# Designing a minibinder against IscR

A tryptophan flanked by leucines and arginines sits on a helix of the target, the bacterial HTH-type transcriptional regulator IscR. A three-helix minibinder of 64 residues is modelled against this surface. All structures and outcomes here are computed by a structure prediction model rather than measured, so real binding may differ.

Target sequence: MALLFAKPTEYAIRALIYLAAKNNPRPVTVLEIAQAEGLSSHHLSKVMKSLTRSKIVQPVRGPGGGYRLIKDPSSVTLWNVMDVLGALGGLEECAIGWAECKDENPCPLHDRWTQLRDKISAYLQGTTVADLVDTVRKKGSEESPLQINLPSWAVSRKTG

Starting binder: DDEEETEIVNLFNEFLDEMMKLKIKSPKLNSFFYAALLVIMEKLYKDDDSEKAKEAIKKFKKLQ

Backbone model:
Amino acid sequence: MALLFAKPTEYAIRALIYLAAKNNPRPVTVLEIAQAEGLSSHHLSKVMKSLTRSKIVQPVRGPGGGYRLIKDPSSVTLWNVMDVLGALGGLEECAIGWAECKDENPCPLHDRWTQLRDKISAYLQGTTVADLVDTVRKKGSEESPLQINLPSWAVSRKTG
Amino acid sequence: DDEEETEIVNLFNEFLDEMMKLKIKSPKLNSFFYAALLVIMEKLYKDDDSEKAKEAIKKFKKLQ
């Protein structure tokens, strides 16, 4: 699985899926997540701090320390993650950045943009970290035919 | 769900087609395109044979 954009939200989504999918109460270090997901540990550390401030994860100090997920994965939506990382700004604005594009003065794309934005927003508000974990576990257990790289934790053969 | 994702993928493809028809380019990834592409990524995780999801990524890259 390659990051499409290397944005903080993508780092957060991968980290939260990894933590939720481990099905293991022990904390997980930034280094372990970064190595498993092929992420920059420097950028991931910054993301984990943001997730800590929003009380989605918590750090655990000392030997065996790292981060632990403290919110129920079924209560954390993709919308929540984007919001925590400041990625929602601009969803209310025109998709192509025309400041004058409004309902009363629409650009050629306005109606299509509005329709699509509303459906995407509903999807993000209805999709949780738990939903993504279920998707990746199902994919890993079915042995992908190799057109898309799966994260390493998704290919476990003995445990879900 | 799967129907919701498929609808979004189809609508996004139509949106990109209209941008290409109008010769409009997006010079930067904004919140709208990023959110749409997250849905595309989820669709590809569920169905790695989704040609519509792959098409959307190709079209988006051409508009950059």

Each mutant is compared with its parent, the best design so far. Substitutions are always in the binder, and three-letter names such as Trp113 denote target residues unless marked as the binder's.

## Mutant 1

The substitutions are isoleucine 8 to proline, leucine 22 to glutamine and leucine 44 to phenylalanine. The isoleucine rests against Lys119, Ile120 and Tyr123, leucine 22 meets Pro108 and Leu109, and leucine 44 grazes Ile148. Predicted binding is far weaker, and no reliable complex emerges. Proline inside the first helix may break its backbone hydrogen bonding.

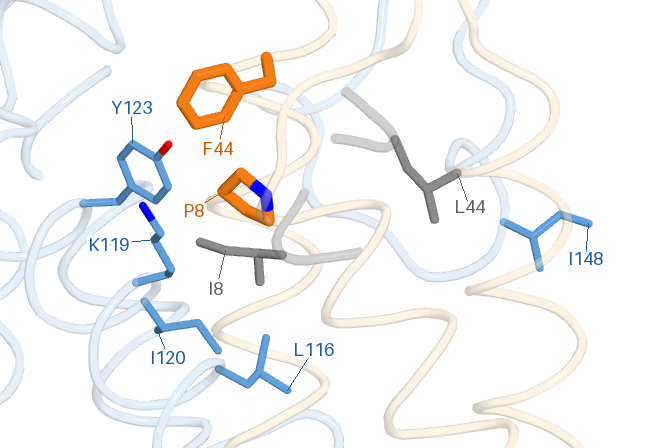
Isoleucine 8 to proline and leucine 44 to phenylalanine, with old side chains gray, new ones orange, and target residues including Ile120 and Ile148 blue. In every panel, a dashed line is a polar contact in that particular model; the discussion ignores those that don't recur across predictions.

## Mutant 2

This mutant changes asparagine 30 to glutamate near Ala95, phenylalanine 32 to valine, and valine 39 to tryptophan beside Tyr123. The phenylalanine, on the second helix, lies among Leu91, Trp113, Arg117 and Ile120. The predicted effect is strongly negative. The binder cannot be placed with confidence, perhaps because valine leaves a hydrophobic pocket underfilled or tryptophan crowds its neighbours.

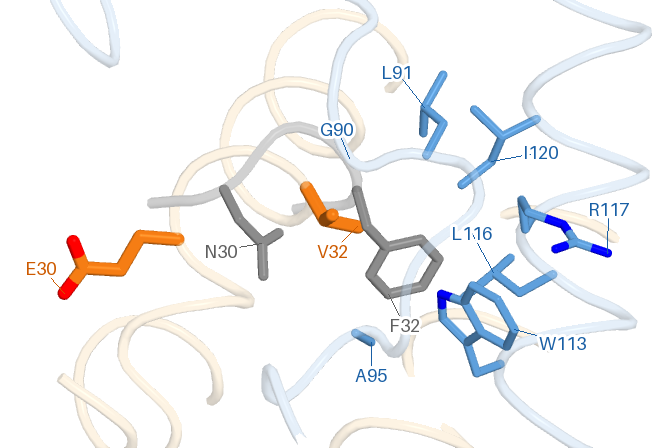
Phenylalanine 32 to valine and asparagine 30 to glutamate, overlaid on the parent's pose near Leu91, Ala95 and Trp113.

## Mutant 3

Leucine 11 to phenylalanine alters a contact with Gln115, Leu116 and Lys119. It comes with alanine 35 to aspartate, near Met82, Ile120 and Leu124, and aspartate 48 to valine, at a salt bridge with Lys139. The set is predicted to diminish binding greatly, leaving the binder's placement uncertain. Burying a charge at position 35 is a plausible cause.

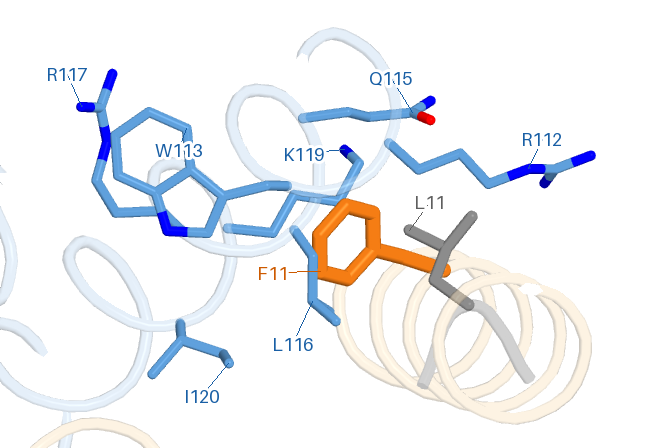
Leucine 11 to phenylalanine, overlaid on the parent's pose beside Gln115, Leu116 and Lys119.

## Mutant 4

The substitutions are phenylalanine 12 to methionine, glutamate 42 to leucine and tyrosine 45 to glutamate. In the parent, these respectively touch Leu116, hydrogen-bond to Thr135, and skim Thr135 and Lys139. Predicted binding is stronger, and this mutant becomes the parent.

The binder shifts. Its Met12 reaches both Leu116 and Ile120, its Leu42 meets Ile148 and makes a backbone hydrogen bond to Lys139, and its Glu45 lies near Lys138 and Lys139. Flexible hydrophobic packing and complementary charge may both help, though their shares cannot be separated.

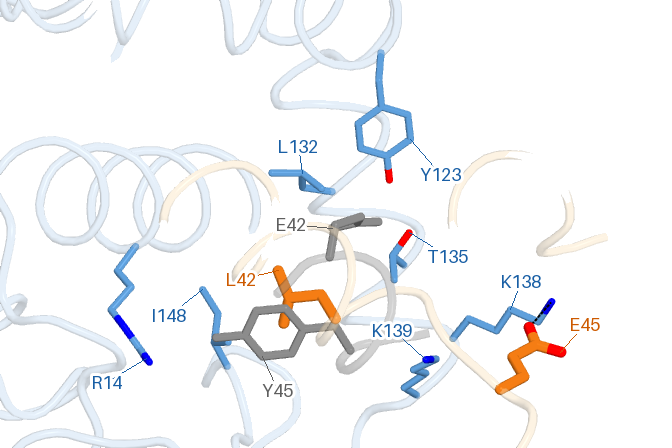
Glutamate 42 to leucine and tyrosine 45 to glutamate, with Thr135, Lys138, Lys139 and Ile148.

## Mutant 5

Serine 31 to glycine, isoleucine 40 to leucine and serine 50 to tyrosine come next. Serine 31 brushes Met82 and Ala87, the isoleucine touches Tyr123, and serine 50 has no regular partner. Predicted binding is about the same, so the parent stays. Positions 40 and 50 make no lasting contact, suggesting that the isoleucine's packing is dispensable.

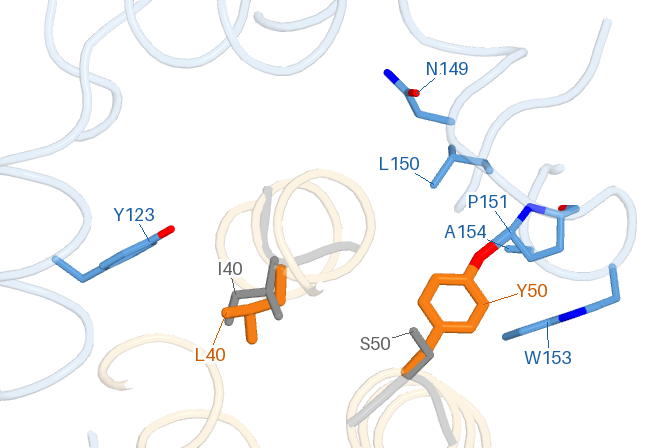
Serine 50 to tyrosine and isoleucine 40 to leucine, with Tyr123, Asn149 and Trp153.

## Mutant 6

Glutamate 5 to isoleucine and isoleucine 40 to threonine alter neighbours of Tyr123, while leucine 38 to valine alters a contact with Leu4, Glu10 and Ile13. The predicted effect is sharply negative. Position 5 loses its hydrogen bond to Tyr123, and positions 38 and 40 disengage. Valine and threonine may be too short, and both are relatively poor helix formers.

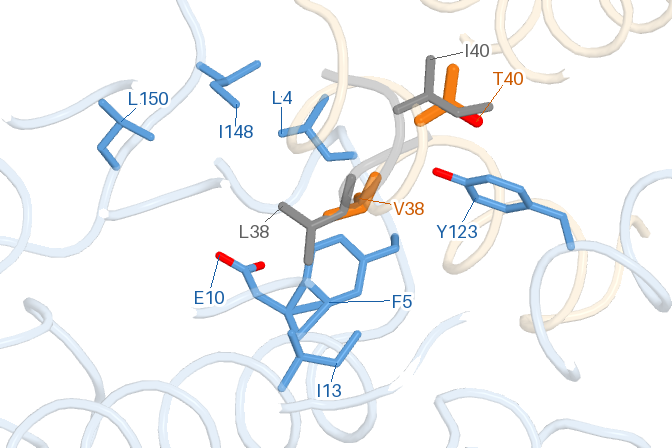
Leucine 38 to valine and isoleucine 40 to threonine, with Leu4, Glu10, Ile13 and Tyr123.

## Mutant 7

This mutant combines leucine 11 to phenylalanine, leucine 38 to isoleucine and phenylalanine 60 to tryptophan. Leucine 11 touches Gln115 and Lys119; leucine 38, Leu4, Glu10 and Ile13; and phenylalanine 60, Phe5. Predicted binding is weaker. The new ring at 11 adds Leu116, but the isoleucine trades Leu4 and Ile13 for Phe5, and the tryptophan finds no partner. These losses may outweigh the gains.

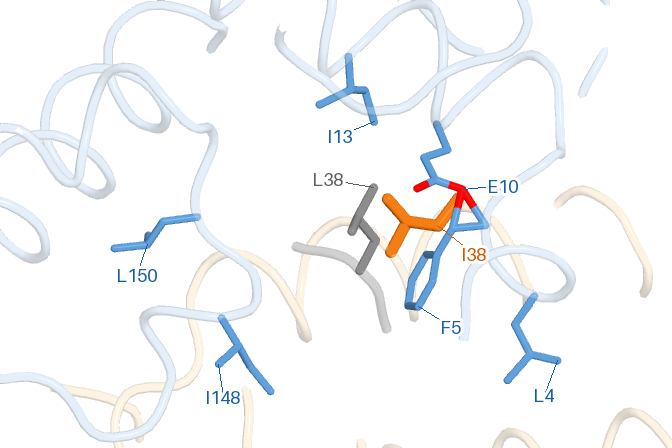
Leucine 38 to isoleucine beside Leu4, Phe5, Glu10 and Ile13.

## Mutant 8

Valine 39 to tryptophan changes a residue nestled against Leu78, Tyr123 and Leu132. With it come methionine 41 to isoleucine, beside Pro151, and leucine 44 to glutamine, where the backbone bonds to Lys139. Together they are predicted to diminish binding severely. Tryptophan adds Thr127, but the Pro151 contact and the hydrogen bond disappear, possibly because the large ring displaces its neighbours.

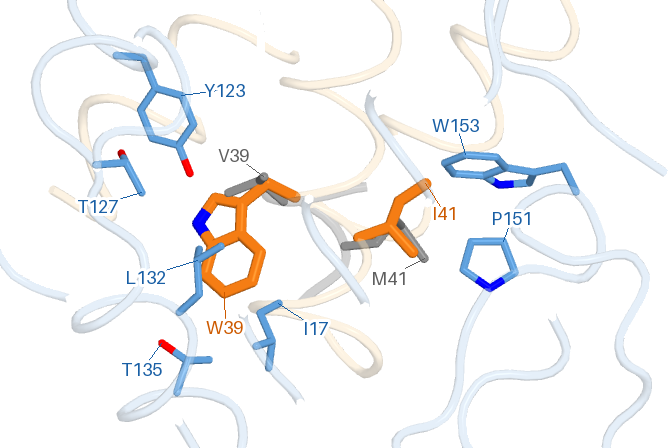
Valine 39 to tryptophan and methionine 41 to isoleucine, with Tyr123, Thr127, Leu132 and Pro151.

## Mutant 9

The substitutions are leucine 29 to valine, methionine 41 to alanine and isoleucine 57 to valine, at contacts with Trp113, Pro151 and Trp153 respectively. The predicted effect is neutral, and none is kept. Both valines retain their partners and the alanine meets Trp153, so these positions seem not to need their bulk.

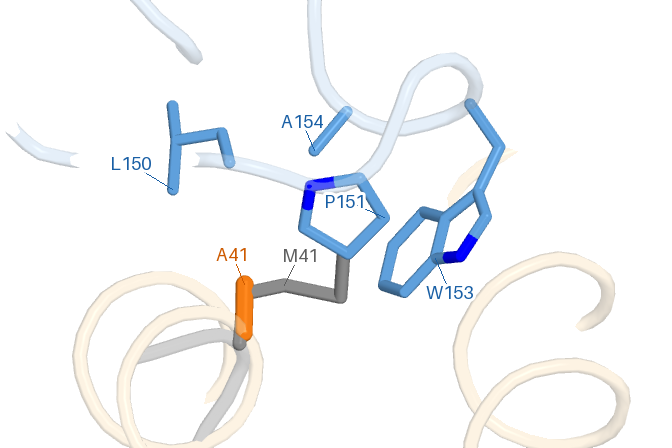
Methionine 41 to alanine near Pro151 and Trp153.

## Mutant 10

Phenylalanine 15 to tyrosine modifies a ring surrounded by Ala95, Leu109, Arg112, Trp113 and Leu116. It accompanies leucine 29 to histidine, beside Trp113, and leucine 42 to isoleucine, by Lys139 and Ile148. Predicted binding hardly changes. The binder shifts, the histidine loses Trp113 and the isoleucine moves to Leu132. Tyrosine keeps all the ring's partners, suggesting room for a hydroxyl.

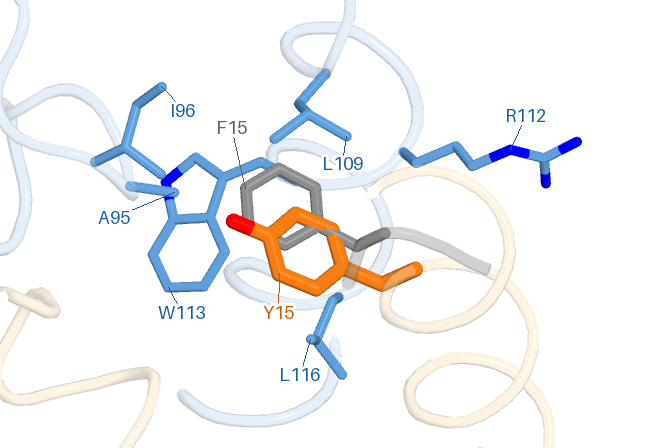
Phenylalanine 15 to tyrosine among Leu109, Arg112, Trp113 and Leu116.

## Mutant 11

Serine 31 to aspartate, phenylalanine 32 to tryptophan and glutamate 45 to aspartate are combined. The serine and glutamate make only glancing contacts, whereas the phenylalanine occupies a pocket including Met82, Leu91, Trp113 and Ile120. Predicted binding stays level with the parent's. Tryptophan hydrogen-bonds to the Gly89 backbone, and the aspartates pair with Lys7 and Lys139. The pocket apparently accepts a larger aromatic.

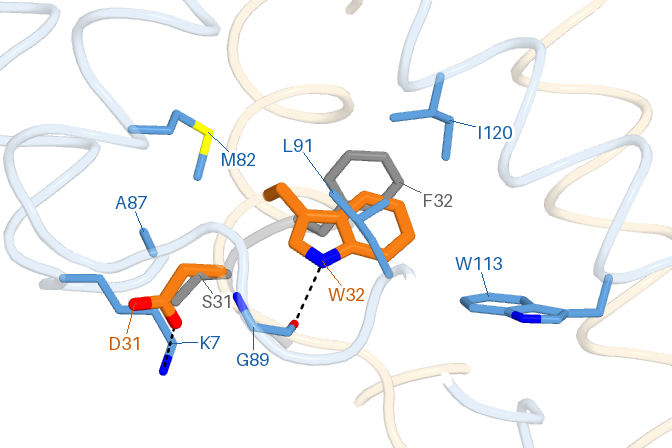
Phenylalanine 32 to tryptophan and serine 31 to aspartate, with Lys7, Met82, Gly89 and Trp113.

## Mutant 12

Glutamate 14 to methionine replaces a salt-bridge partner of Arg112, phenylalanine 15 to valine the ring beside Trp113, and tyrosine 34 to phenylalanine a neighbour of Phe5 and Lys7. The predicted effect is negligible. Valine reaches only Arg112 and Leu116, but methionine lies along Arg112 and the new phenylalanine meets Leu4, Ala6, Thr9 and Glu10, which may compensate.

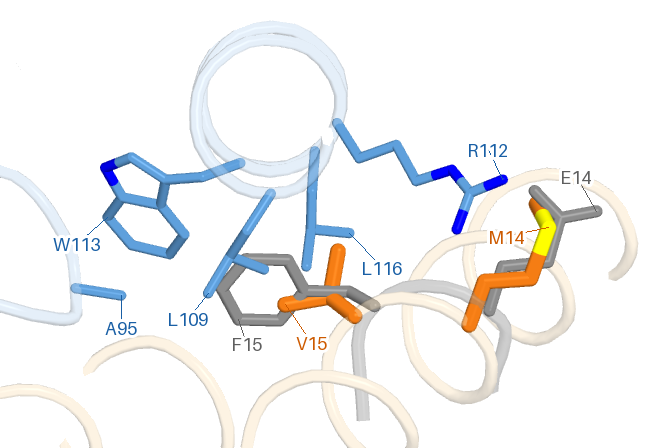
Phenylalanine 15 to valine and glutamate 14 to methionine, with Arg112, Trp113 and Leu116.

## Mutant 13

The substitutions are glutamate 5 to proline, leucine 38 to lysine and serine 50 to tyrosine. The glutamate hydrogen-bonds to Tyr123, the leucine touches Leu4, Glu10 and Ile13, and the serine is unengaged. The combination is predicted to boost binding and becomes the parent.

In a shifted pose, the lysine forms a salt bridge with Glu10 and the tyrosine hydrogen-bonds to Asn149. Proline rests on Tyr123, probably tolerated because it sits near the start of its helix. The new charge pair is an attractive explanation, since the same tyrosine brings no evident gain in mutant 5, but it is never tested alone.

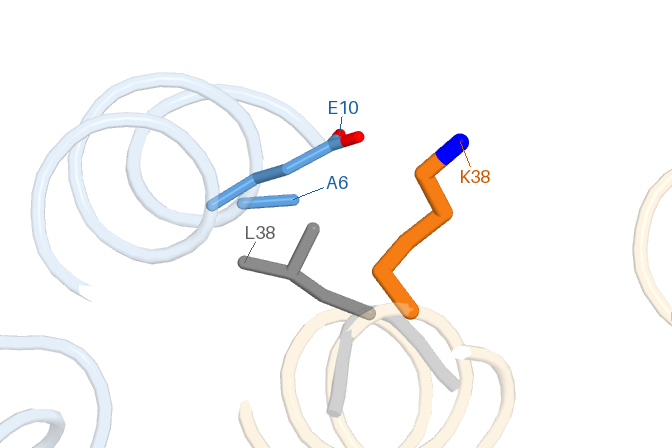
Leucine 38 to lysine near Ala6 and Glu10, with the earlier binder overlaid on the mutant's pose.

## Mutant 14

Glutamate 7 to arginine changes a salt-bridge partner of Lys119. It is joined by phenylalanine 15 to valine, beside Leu109 and Trp113, and phenylalanine 60 to glutamate, against Ala2 and Leu3. Predicted binding is much weaker. Positions 7 and 60 disengage, and valine keeps only Arg112 and Leu116. Because mutant 12 tolerates that valine, repulsion from Lys119 or lost packing at 60 may matter more.

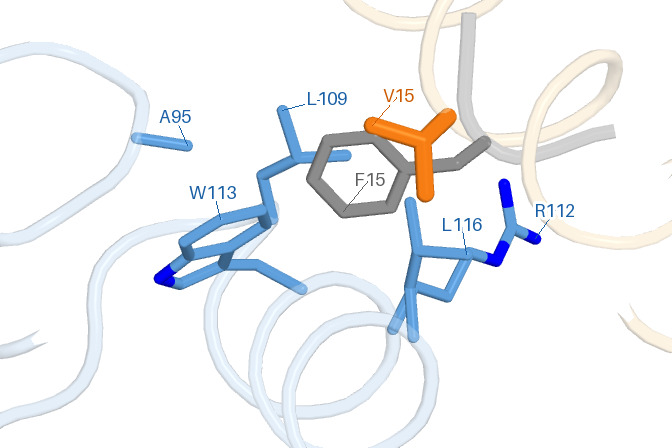
Phenylalanine 15 to valine among Ala95, Leu109, Arg112 and Trp113.

## Mutant 15

This mutant changes valine 39 to tyrosine, glutamate 45 to aspartate and aspartate 47 to leucine. The valine sits against Ile13, Leu78 and Met82, the glutamate pairs with Lys138, and the aspartate hydrogen-bonds to Ser144. The predicted effect is large and negative. The binder moves: tyrosine exchanges Met82 for Leu132, position 45 pairs with Lys139, and leucine meets Pro145. Crowding at 39 and the lost Ser144 bond are plausible causes.

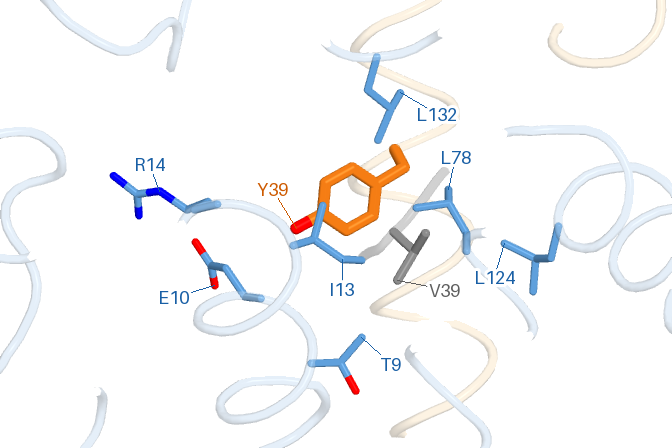
Valine 39 to tyrosine beside Ile13, Leu78 and Leu132.

## Mutant 16

Serine 31 to glycine, phenylalanine 32 to valine and alanine 36 to leucine all fall in the second helix. The serine touches Ala2, the phenylalanine fills the Trp113 pocket, and the alanine grazes Met82, Ile120 and Leu124. They are predicted to diminish binding substantially. Glycine loses contact, leucine reaches Ile120 and Tyr123, and valine retains only Met82, Leu88 and Leu91, probably leaving a cavity.

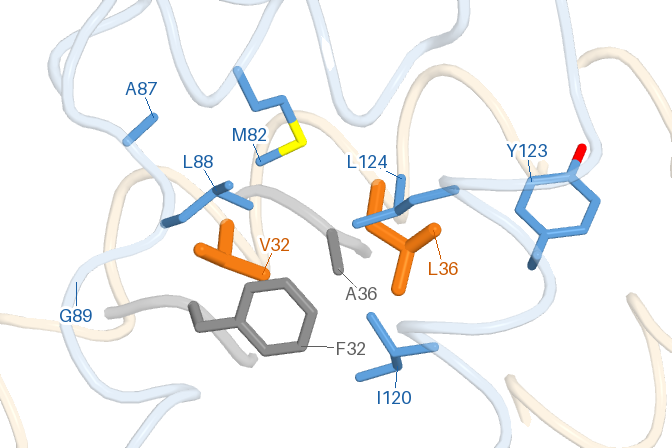
Phenylalanine 32 to valine and alanine 36 to leucine, with Met82, Leu88, Ile120 and Tyr123.

## Mutant 17

Glutamate 7 to tyrosine, lysine 38 to arginine and tyrosine 50 to histidine alter the polar links to Lys119, Glu10 and Asn149 respectively. Predicted binding is essentially unchanged, and the parent is retained. Arginine preserves the Glu10 salt bridge while the other links vanish, suggesting that either positive residue serves and that those other links are not essential.

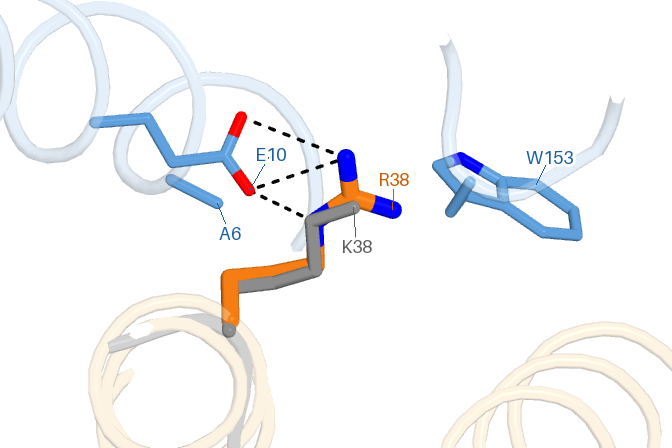
Lysine 38 to arginine with Ala6, Glu10 and Trp153.

## Mutant 18

The substitutions are lysine 28 to phenylalanine, phenylalanine 32 to leucine and aspartate 47 to glutamine. The lysine's backbone bonds to Ile96 and Gly97, the phenylalanine occupies the Trp113 pocket, and the aspartate bonds to Ser144. Predicted binding is far weaker. Those hydrogen bonds are lost, and leucine touches only Met82 and Leu91, so hydrophobicity alone seems insufficient for this pocket.

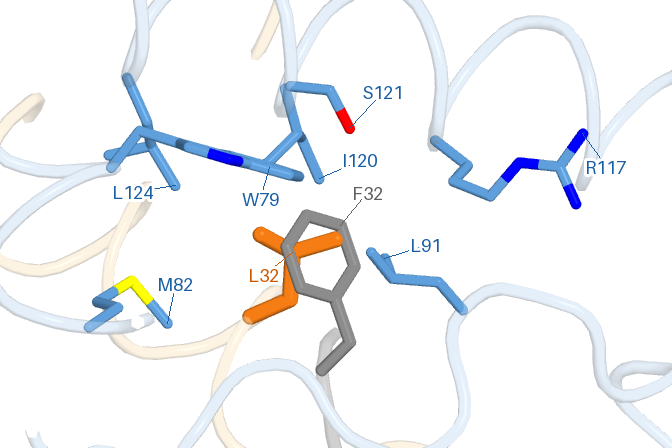
Phenylalanine 32 to leucine among Trp79, Met82, Leu91 and Ile120.

## What IscR wants from a binder

The best design is mutant 13, whose predicted binding is far stronger than the starting binder's, with a confidently modelled interface. This binder carries Met12, Leu42 and Glu45 from mutant 4, plus Pro5, Lys38 and Tyr50.

Final binder: DDEEPTEIVNLMNEFLDEMMKLKIKSPKLNSFFYAALKVIMLKLEKDDDYEKAKEAIKKFKKLQ

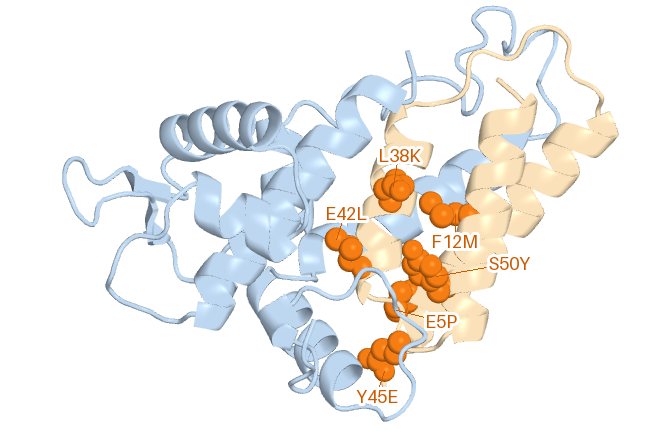
The whole final complex, with the target pale blue, the binder pale orange and side chains that differ from the start as orange spheres.

Since substitutions always come in groups, the preferences at single positions are inferences. Most consistently, the predictions favor a large aromatic at binder position 32, in the pocket lined by Trp79, Met82, Leu91, Trp113 and Ile120. Phenylalanine and tryptophan both serve, whereas every mutant with valine or leucine there fares far worse. Position 39 shows the opposite pattern, favoring compact valine against Ile13, Leu78 and Met82.

Along the first helix, the predictions favor hydrophobic residues at binder positions 8, 11, 12 and 15, facing the target helix from Leu109 to Tyr123, although the ring at 15 is sometimes replaceable. Around this core they favor a positive residue at 38 for Glu10, a hydrophobic one at 42, and an acidic one at 45 near Lys138 and Lys139.

Besides aliphatic residues at 32 and aromatics at 39, the predictions argue against proline at 8, aspartate at 35, valine or isoleucine at 38, arginine at 7, and tryptophan or glutamate in place of the binder's Phe60.